The surface this binder covers has two parts: the greasy face of a helix near the target's N terminus, and a neighboring set of loops rich in phenylalanine, tyrosine and tryptophan, with a few polar side chains among them. The target is a DUF1499 domain-containing protein from Psychromonas, and the design is an 81-residue minibinder with two helices.

Target sequence: MKTHRLLTALTAAFAIVALGACSDKLPADSGLSGSSFTACPASPNCVSSDSDAGDSEHFIAPLRFESSPEKAWSAVREEMQVLARTTIIAEKKNYLHFEVRSAFWGFVDDVKLQLRPNEGIIAVFSASRSGYYDFAVNRKRIENIRNKLLKRGVITCTGC

Starting binder: DKEEIKQLTKDYKELKAETPRPYGNIIHALNEKKKKAKEEGSDEVEAIEKEKKKQTKIFSPFFKILKIMKKMILKLKKENQ

Co-folded model of the target and the binder:
Amino acid sequence: MKTHRLLTALTAAFAIVALGACSDKLPADSGLSGSSFTACPASPNCVSSDSDAGDSEHFIAPLRFESSPEKAWSAVREEMQVLARTTIIAEKKNYLHFEVRSAFWGFVDDVKLQLRPNEGIIAVFSASRSGYYDFAVNRKRIENIRNKLLKRGVITCTGC
Amino acid sequence: DKEEIKQLTKDYKELKAETPRPYGNIIHALNEKKKKAKEEGSDEVEAIEKEKKKQTKIFSPFFKILKIMKKMILKLKKENQ
């Protein structure tokens, strides 16, 4: 099929031009400030469930469970690990930090998850390492994960 | 076949979602530079606007390629009926 080879050639032409656009340096901090995530920067390429709810640019609802914290935590780990170009770069008790790389232009995003059993949530943070605009990529990633977890019945939509 | 169309659709969606990022970030940086030039009374504003037009011209072919990919995927879906 010649159409597939044409599309492959067009995507390869994209890759050749997209040289060296983004920083992929690992952040120096642990991602936590006490019991919460470090604050989002002013740029709109960051969402956090620890942001003020009135900060609509940065706020995103946490992943809420009403039954098993263990099932919710295991499920989010599974759903994150099957995402393309996604790797665990730090794991602690009740905390996961994933790195997500874009397919073509070399952008790197960080996803941080914290299980908070006493609050009945998994707190979420997703932010780009570089640049100013992400065109809602970080928000869309978290909302897609939320939808998958809702379908699995491990979280609820209370306070979405 | 159906698997080929599914893979091409996935590649298109990822490329469509990503391609605004390098362009938008360059334009943002130039707009911030223009804001500073106006605050300082610098003559650079016209040069900055010229550079923004240059960057738009550089990225225009990539947005055209996305339109072509969409048309090709739709054509393949039609042919697979």

All structures here are computed, and each verdict comes from a prediction about the interface rather than a measured affinity.

The binder's first helix mostly meets the loops, while its second lies mainly against the target helix. Each mutant is made from, and compared with, the best design so far, which I call the working design. Mutations always refer to the binder.

F62M changes a phenylalanine in the second helix that rests against target Phe14, Val17 and Trp105. The swap is predicted to be neutral, so the working design keeps Phe62. Methionine reaches the same residues, which suggests that this spot needs hydrophobic bulk but can do without an aromatic ring.

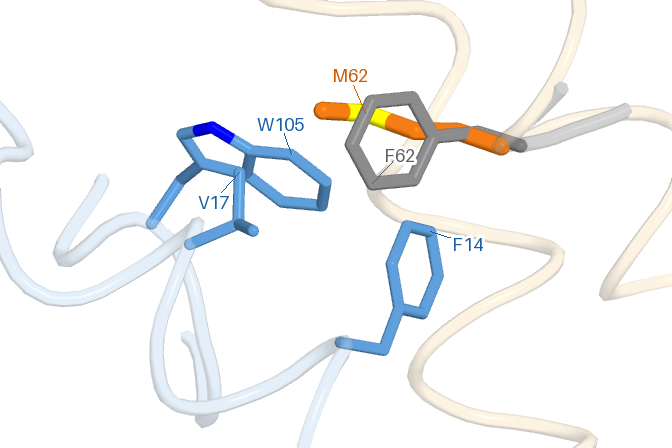
F62M beside target Phe14, Val17 and Trp105, with the old side chain gray, the new one orange and target residues blue. Dashes in these pictures mark polar contacts in a single prediction; the text follows the consensus of the predictions, so the two can differ.

T19S alters a threonine in the first helix that hydrogen bonds to target Trp105. It is computed to be strongly unfavorable and is dropped. The complex no longer settles into a reliable arrangement, so there are no new contacts to read. Since serine retains a hydroxyl, the missing methyl group may matter, either for packing or for aiming that hydroxyl.

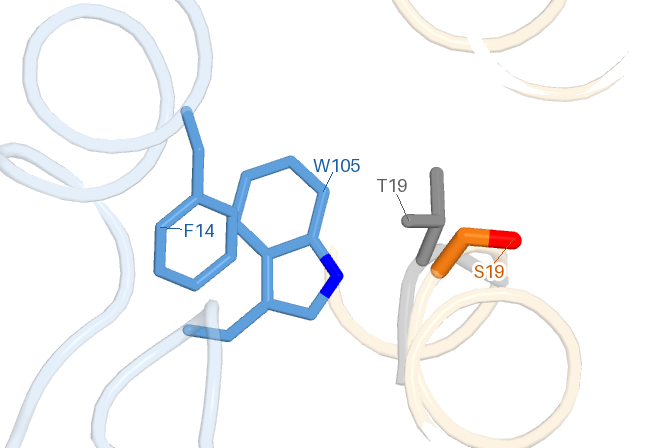
T19S with target Phe14 and Trp105.

R21M replaces a first-helix arginine that lies against target Phe107, Asp134 and Phe135, forms a salt bridge with Asp109 and hydrogen bonds to Ser128. The prediction is deleterious, and Arg21 stays. Methionine preserves the packing and adds target Val137, but the salt bridge and hydrogen bond disappear. Extra nonpolar contact apparently cannot pay for the lost polar interactions.

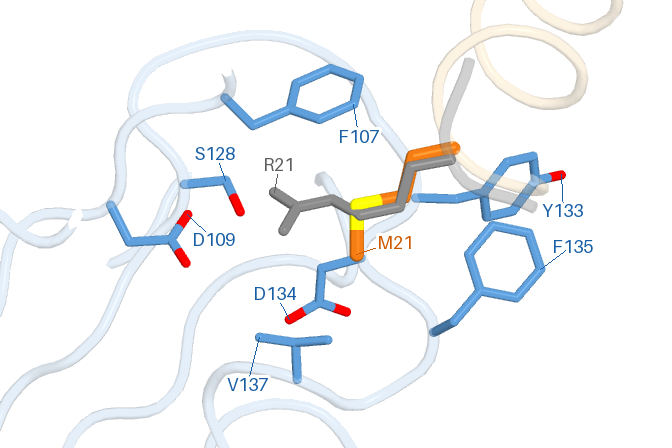
R21M among target Phe107, Asp109, Ser128, Tyr133, Asp134, Phe135 and Val137.

P20M changes the adjacent proline, which touches target Phe135. This mutation is computed to be unfavorable and is set aside. Methionine still meets Phe135, but the binder shifts. Its Glu18 gains a backbone hydrogen bond to target Trp105 while losing the bond to Ser102, and binder Leu8 and Leu15 come off target Leu7 and Phe104. Proline may be shaping the backbone so that these other contacts line up.

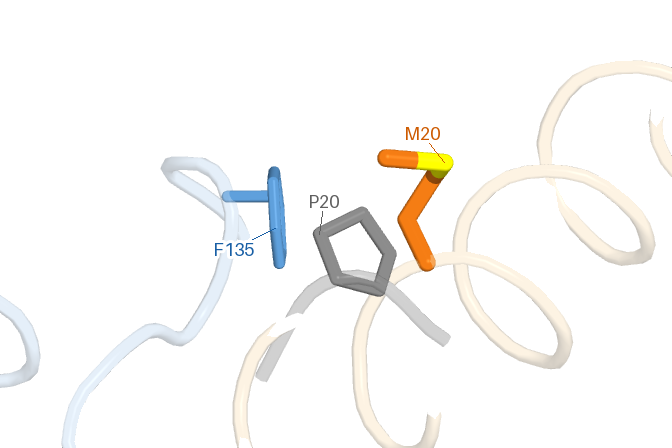
P20M next to target Phe135.

F62L puts leucine in place of the ring that contacts target Phe14, Val17 and Trp105. It is predicted to be beneficial and becomes the working design. Leucine keeps those partners. Elsewhere, binder Glu18 picks up target Phe107, and binder Ile65 loses target Leu10. The contacts do not clearly explain the gain, though a compact, branched side chain may fit here better than either phenylalanine or methionine.

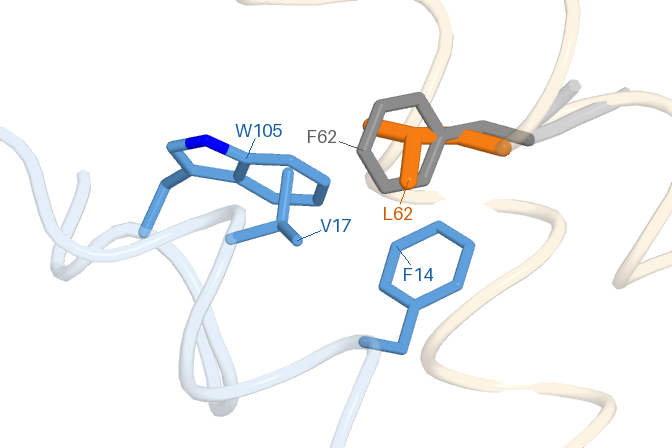
F62L with target Phe14, Val17 and Trp105.

E4D+L62V shortens both Glu4, which only grazes target His4, and the new Leu62, which sits against target Phe14, Val17 and Trp105. Together they are computed to be unfavorable, and neither is kept. Asp4 has no lasting contact, while Val62 meets target Ala13 and Trp105 and gives up Phe14 and Val17. Valine may be too short to span the site, although its effect cannot be separated from that of E4D.

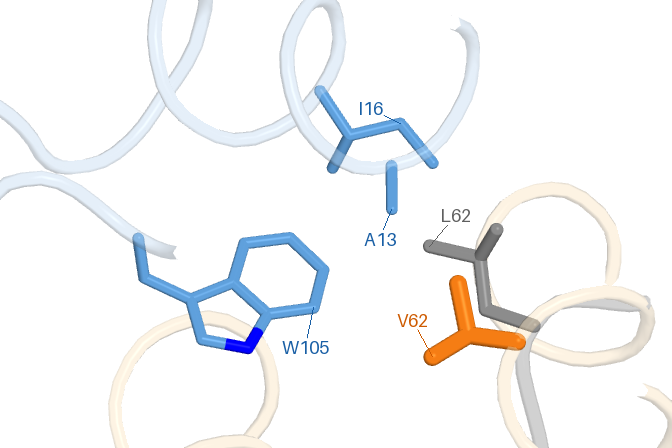
L62V near target Ala13, Ile16 and Trp105, with the old binder superimposed on the new pose.

P20I tries a beta-branched residue in place of the proline against target Phe135. The result is predicted to be strongly deleterious, so Pro20 remains. Isoleucine holds the Phe135 contact, yet the binder moves: its Leu15 leaves target Phe104, and its Glu18 stops packing against target Ser102 and Phe107. As with methionine, being hydrophobic does not seem enough to stand in for proline.

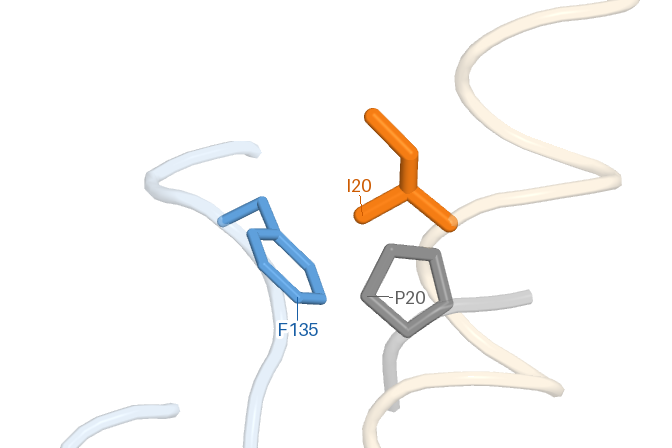
P20I next to target Phe135.

L15I+E79K changes Leu15, which nestles against target Phe14 and Phe104, along with Glu79, which has no persistent target contact. The pair is computed to be unfavorable and is discarded. Ile15 keeps both aromatic partners and adds target Thr11, while Lys79 stays clear of the interface. Binder Glu18 loses target Phe107, but other contacts are gained, so the cause is unclear. Isoleucine's weaker preference for helices is one possibility, and the charge reversal is another.

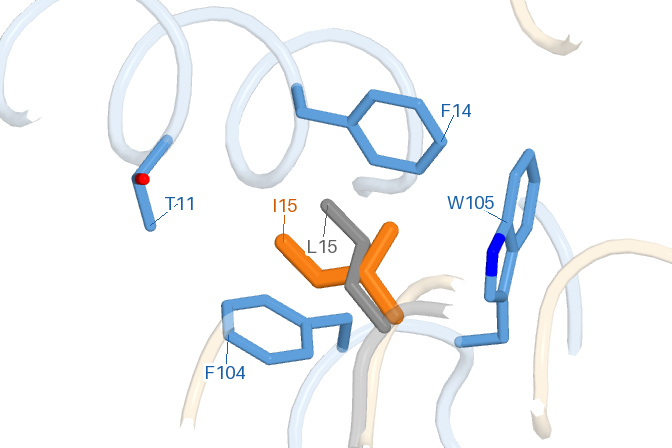
L15I with target Thr11, Phe14, Phe104 and Trp105.

E18Y replaces a glutamate in the first helix that hydrogen bonds to target Ser102 and to the backbone of Ala103, Phe104 and Trp105, while also touching Phe107. Tyrosine is predicted to be severely deleterious and is not adopted. No dependable binding mode emerges. A carboxylate can accept hydrogen bonds from several backbone NH groups around a loop, an arrangement that a bulky phenol probably cannot reproduce.

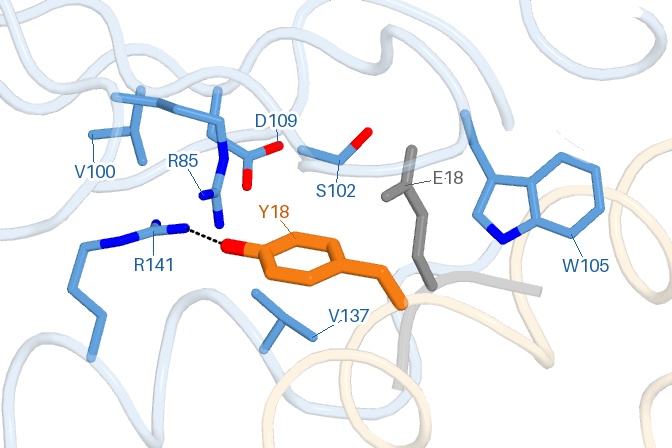
E18Y amid target Arg85, Val100, Ser102, Trp105, Asp109, Val137 and Arg141.

P20K brings a long, charged side chain to the proline position facing target Phe135. It is computed to be highly unfavorable, leaving the working design unchanged. Lysine also touches Phe135, but binder Thr19 and Leu62 lose their packing on target Trp105, even as binder Phe59 gains it. Methionine, isoleucine and lysine all keep the local contact and disturb others, which points to proline's backbone constraint as the useful feature.

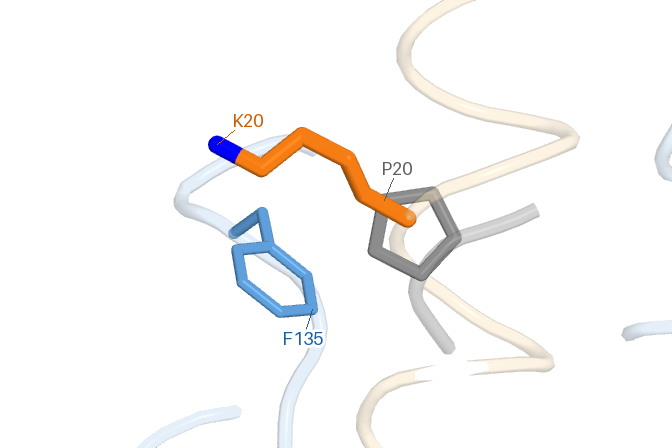
P20K next to target Phe135.

R21K keeps the positive charge of the arginine that engages target Asp109 and Ser128 and lies along Phe107, Asp134 and Phe135. The mutation is predicted to be strongly deleterious and is rejected. The model gives no trustworthy placement for the binder. Given the methionine result as well, the site seems to want arginine's flat guanidinium group, which can donate hydrogen bonds in several directions. Why lysine costs so much remains uncertain.

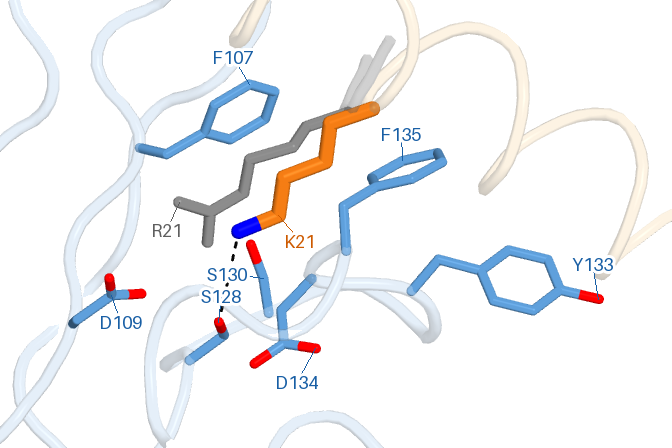
R21K among target Phe107, Asp109, Ser128, Ser130, Tyr133, Asp134 and Phe135.

R21M+H28L removes that same arginine, with its bonds to target Asp109 and Ser128, and also His28, which leans on target Tyr132 and Tyr133. The calculation finds this combination very unfavorable, and both original residues stay. Again there is no reliable pose to inspect. R21M alone cost less, so losing the histidine may add to the damage, but that earlier mutant carried Phe62 and H28L is not tested by itself.

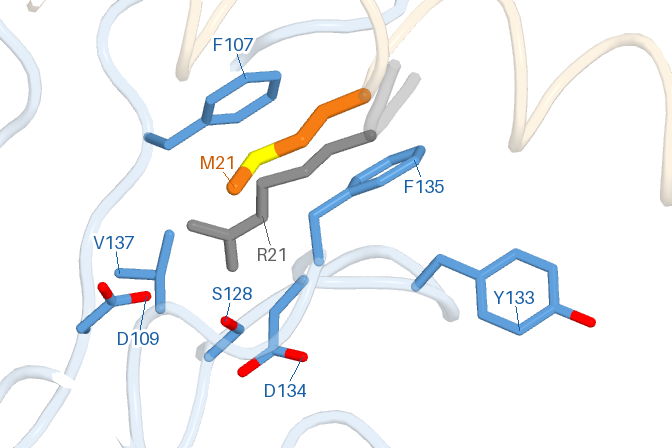
R21M among target Phe107, Asp109, Ser128, Tyr133, Asp134, Phe135 and Val137.

P22K replaces another proline in the first helix, this one against target Trp105 and Phe107. Lysine is predicted to be beneficial here and joins F62L in the working design. It keeps both aromatic contacts. Binder Asp11 and Glu14 now reach target Phe104 and Ala103, respectively, and binder Thr19 hydrogen bonds to target Trp105. Lysine's methylene chain can lie along aromatic rings, and removing this proline may let the helix seat more comfortably against the loop.

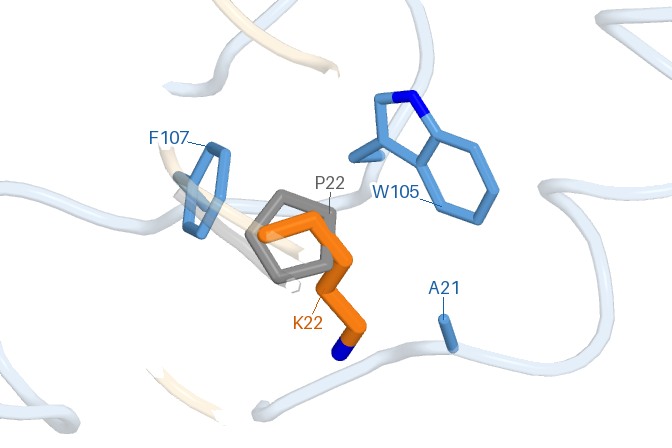
P22K with target Ala21, Trp105 and Phe107.

I68V trims a second-helix isoleucine that just brushes target Leu10. It is computed to be neutral, and Ile68 is retained. Valine makes the same marginal contact, as might be expected at the edge of an interface, where one methylene has little to do.

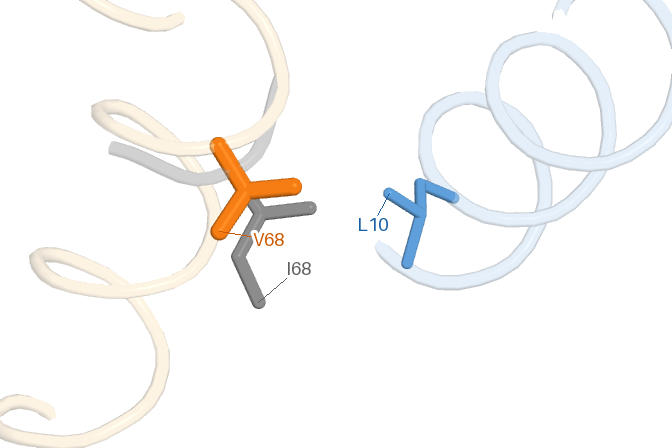
I68V near target Leu10.

L15Y+E18Q changes the leucine against target Phe14 and Phe104, together with the glutamate that bonds to target Ser102 and the backbone from Ala103 to Trp105. This mutant is predicted to be deleterious and is not carried forward. Tyr15 keeps the leucine's partners, but Gln18 merely touches Ser102, and the glutamate's hydrogen bonds are gone. An amide is a poorer acceptor than a carboxylate, so E18Q is a plausible cause, although the larger tyrosine could contribute too.

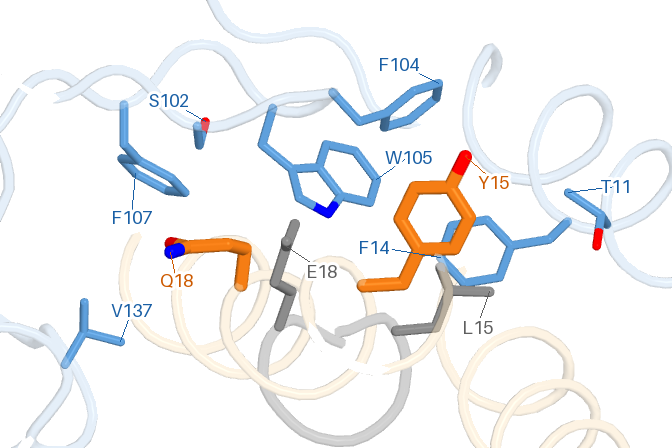
L15Y+E18Q with target Thr11, Phe14, Ser102, Phe104, Trp105, Phe107 and Val137.

G24A+E46K changes Gly24 in the first helix, which scarcely reaches target Tyr133, and Glu46 in the second, which makes no consistent contact with the target. The pair is computed to be favorable, and both enter the working design. Ala24 fits against target Tyr133 and Phe135, while Lys46 remains off the interface. Binder Arg21 gains packing on target Phe135, and binder Asn25 loses target Gly131. Alanine may fill a small gap and steady the helix, but the charge change at position 46 could share the credit.

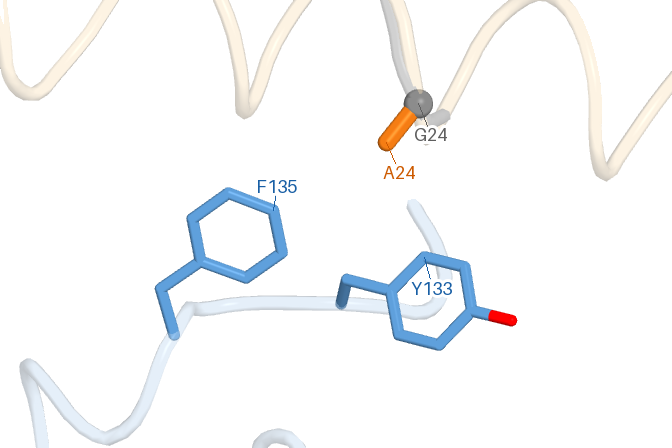
G24A with target Tyr133 and Phe135.

The best design overall thus carries P22K+G24A+E46K+F62L. Its interface is predicted with confidence and is computed to be far more favorable than that of the starting binder.

Final binder: DKEEIKQLTKDYKELKAETPRKYANIIHALNEKKKKAKEEGSDEVKAIEKEKKKQTKIFSPLFKILKIMKKMILKLKKENQ

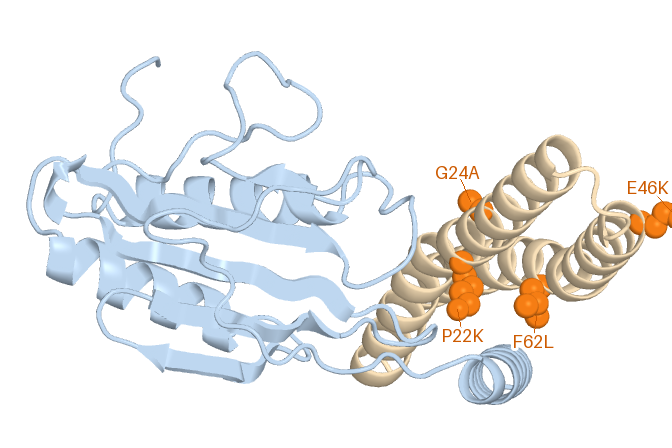
The final complex, with the target pale blue, the binder pale orange and side chains that differ from the start as orange spheres.

For this target, the predictions favor a binder with precise polar anchors surrounded by hydrophobic packing. The anchors are Glu18, whose carboxylate holds the target loop from Ser102 to Trp105, and Arg21, which pairs with target Asp109 and Ser128. Between them, the models prefer threonine at 19, against target Trp105, and proline at 20, against target Phe135. Position 22 does better with lysine than proline, and alanine at 24 suits the space by target Tyr133 and Phe135, though it is tested only alongside E46K.

On the target helix, the predictions favor leucine at binder positions 15 and 62, both against target Phe14, with firmer evidence for 62. Binder Ile65, Met69, Met72 and Leu76 extend this nonpolar face but are untested, and position 68 accepts isoleucine or valine. The changes to avoid are those that remove the carboxylate at 18, the methyl at 19, the proline ring at 20 or the guanidinium at 21, even when the substitute looks as conservative as serine for threonine or lysine for arginine.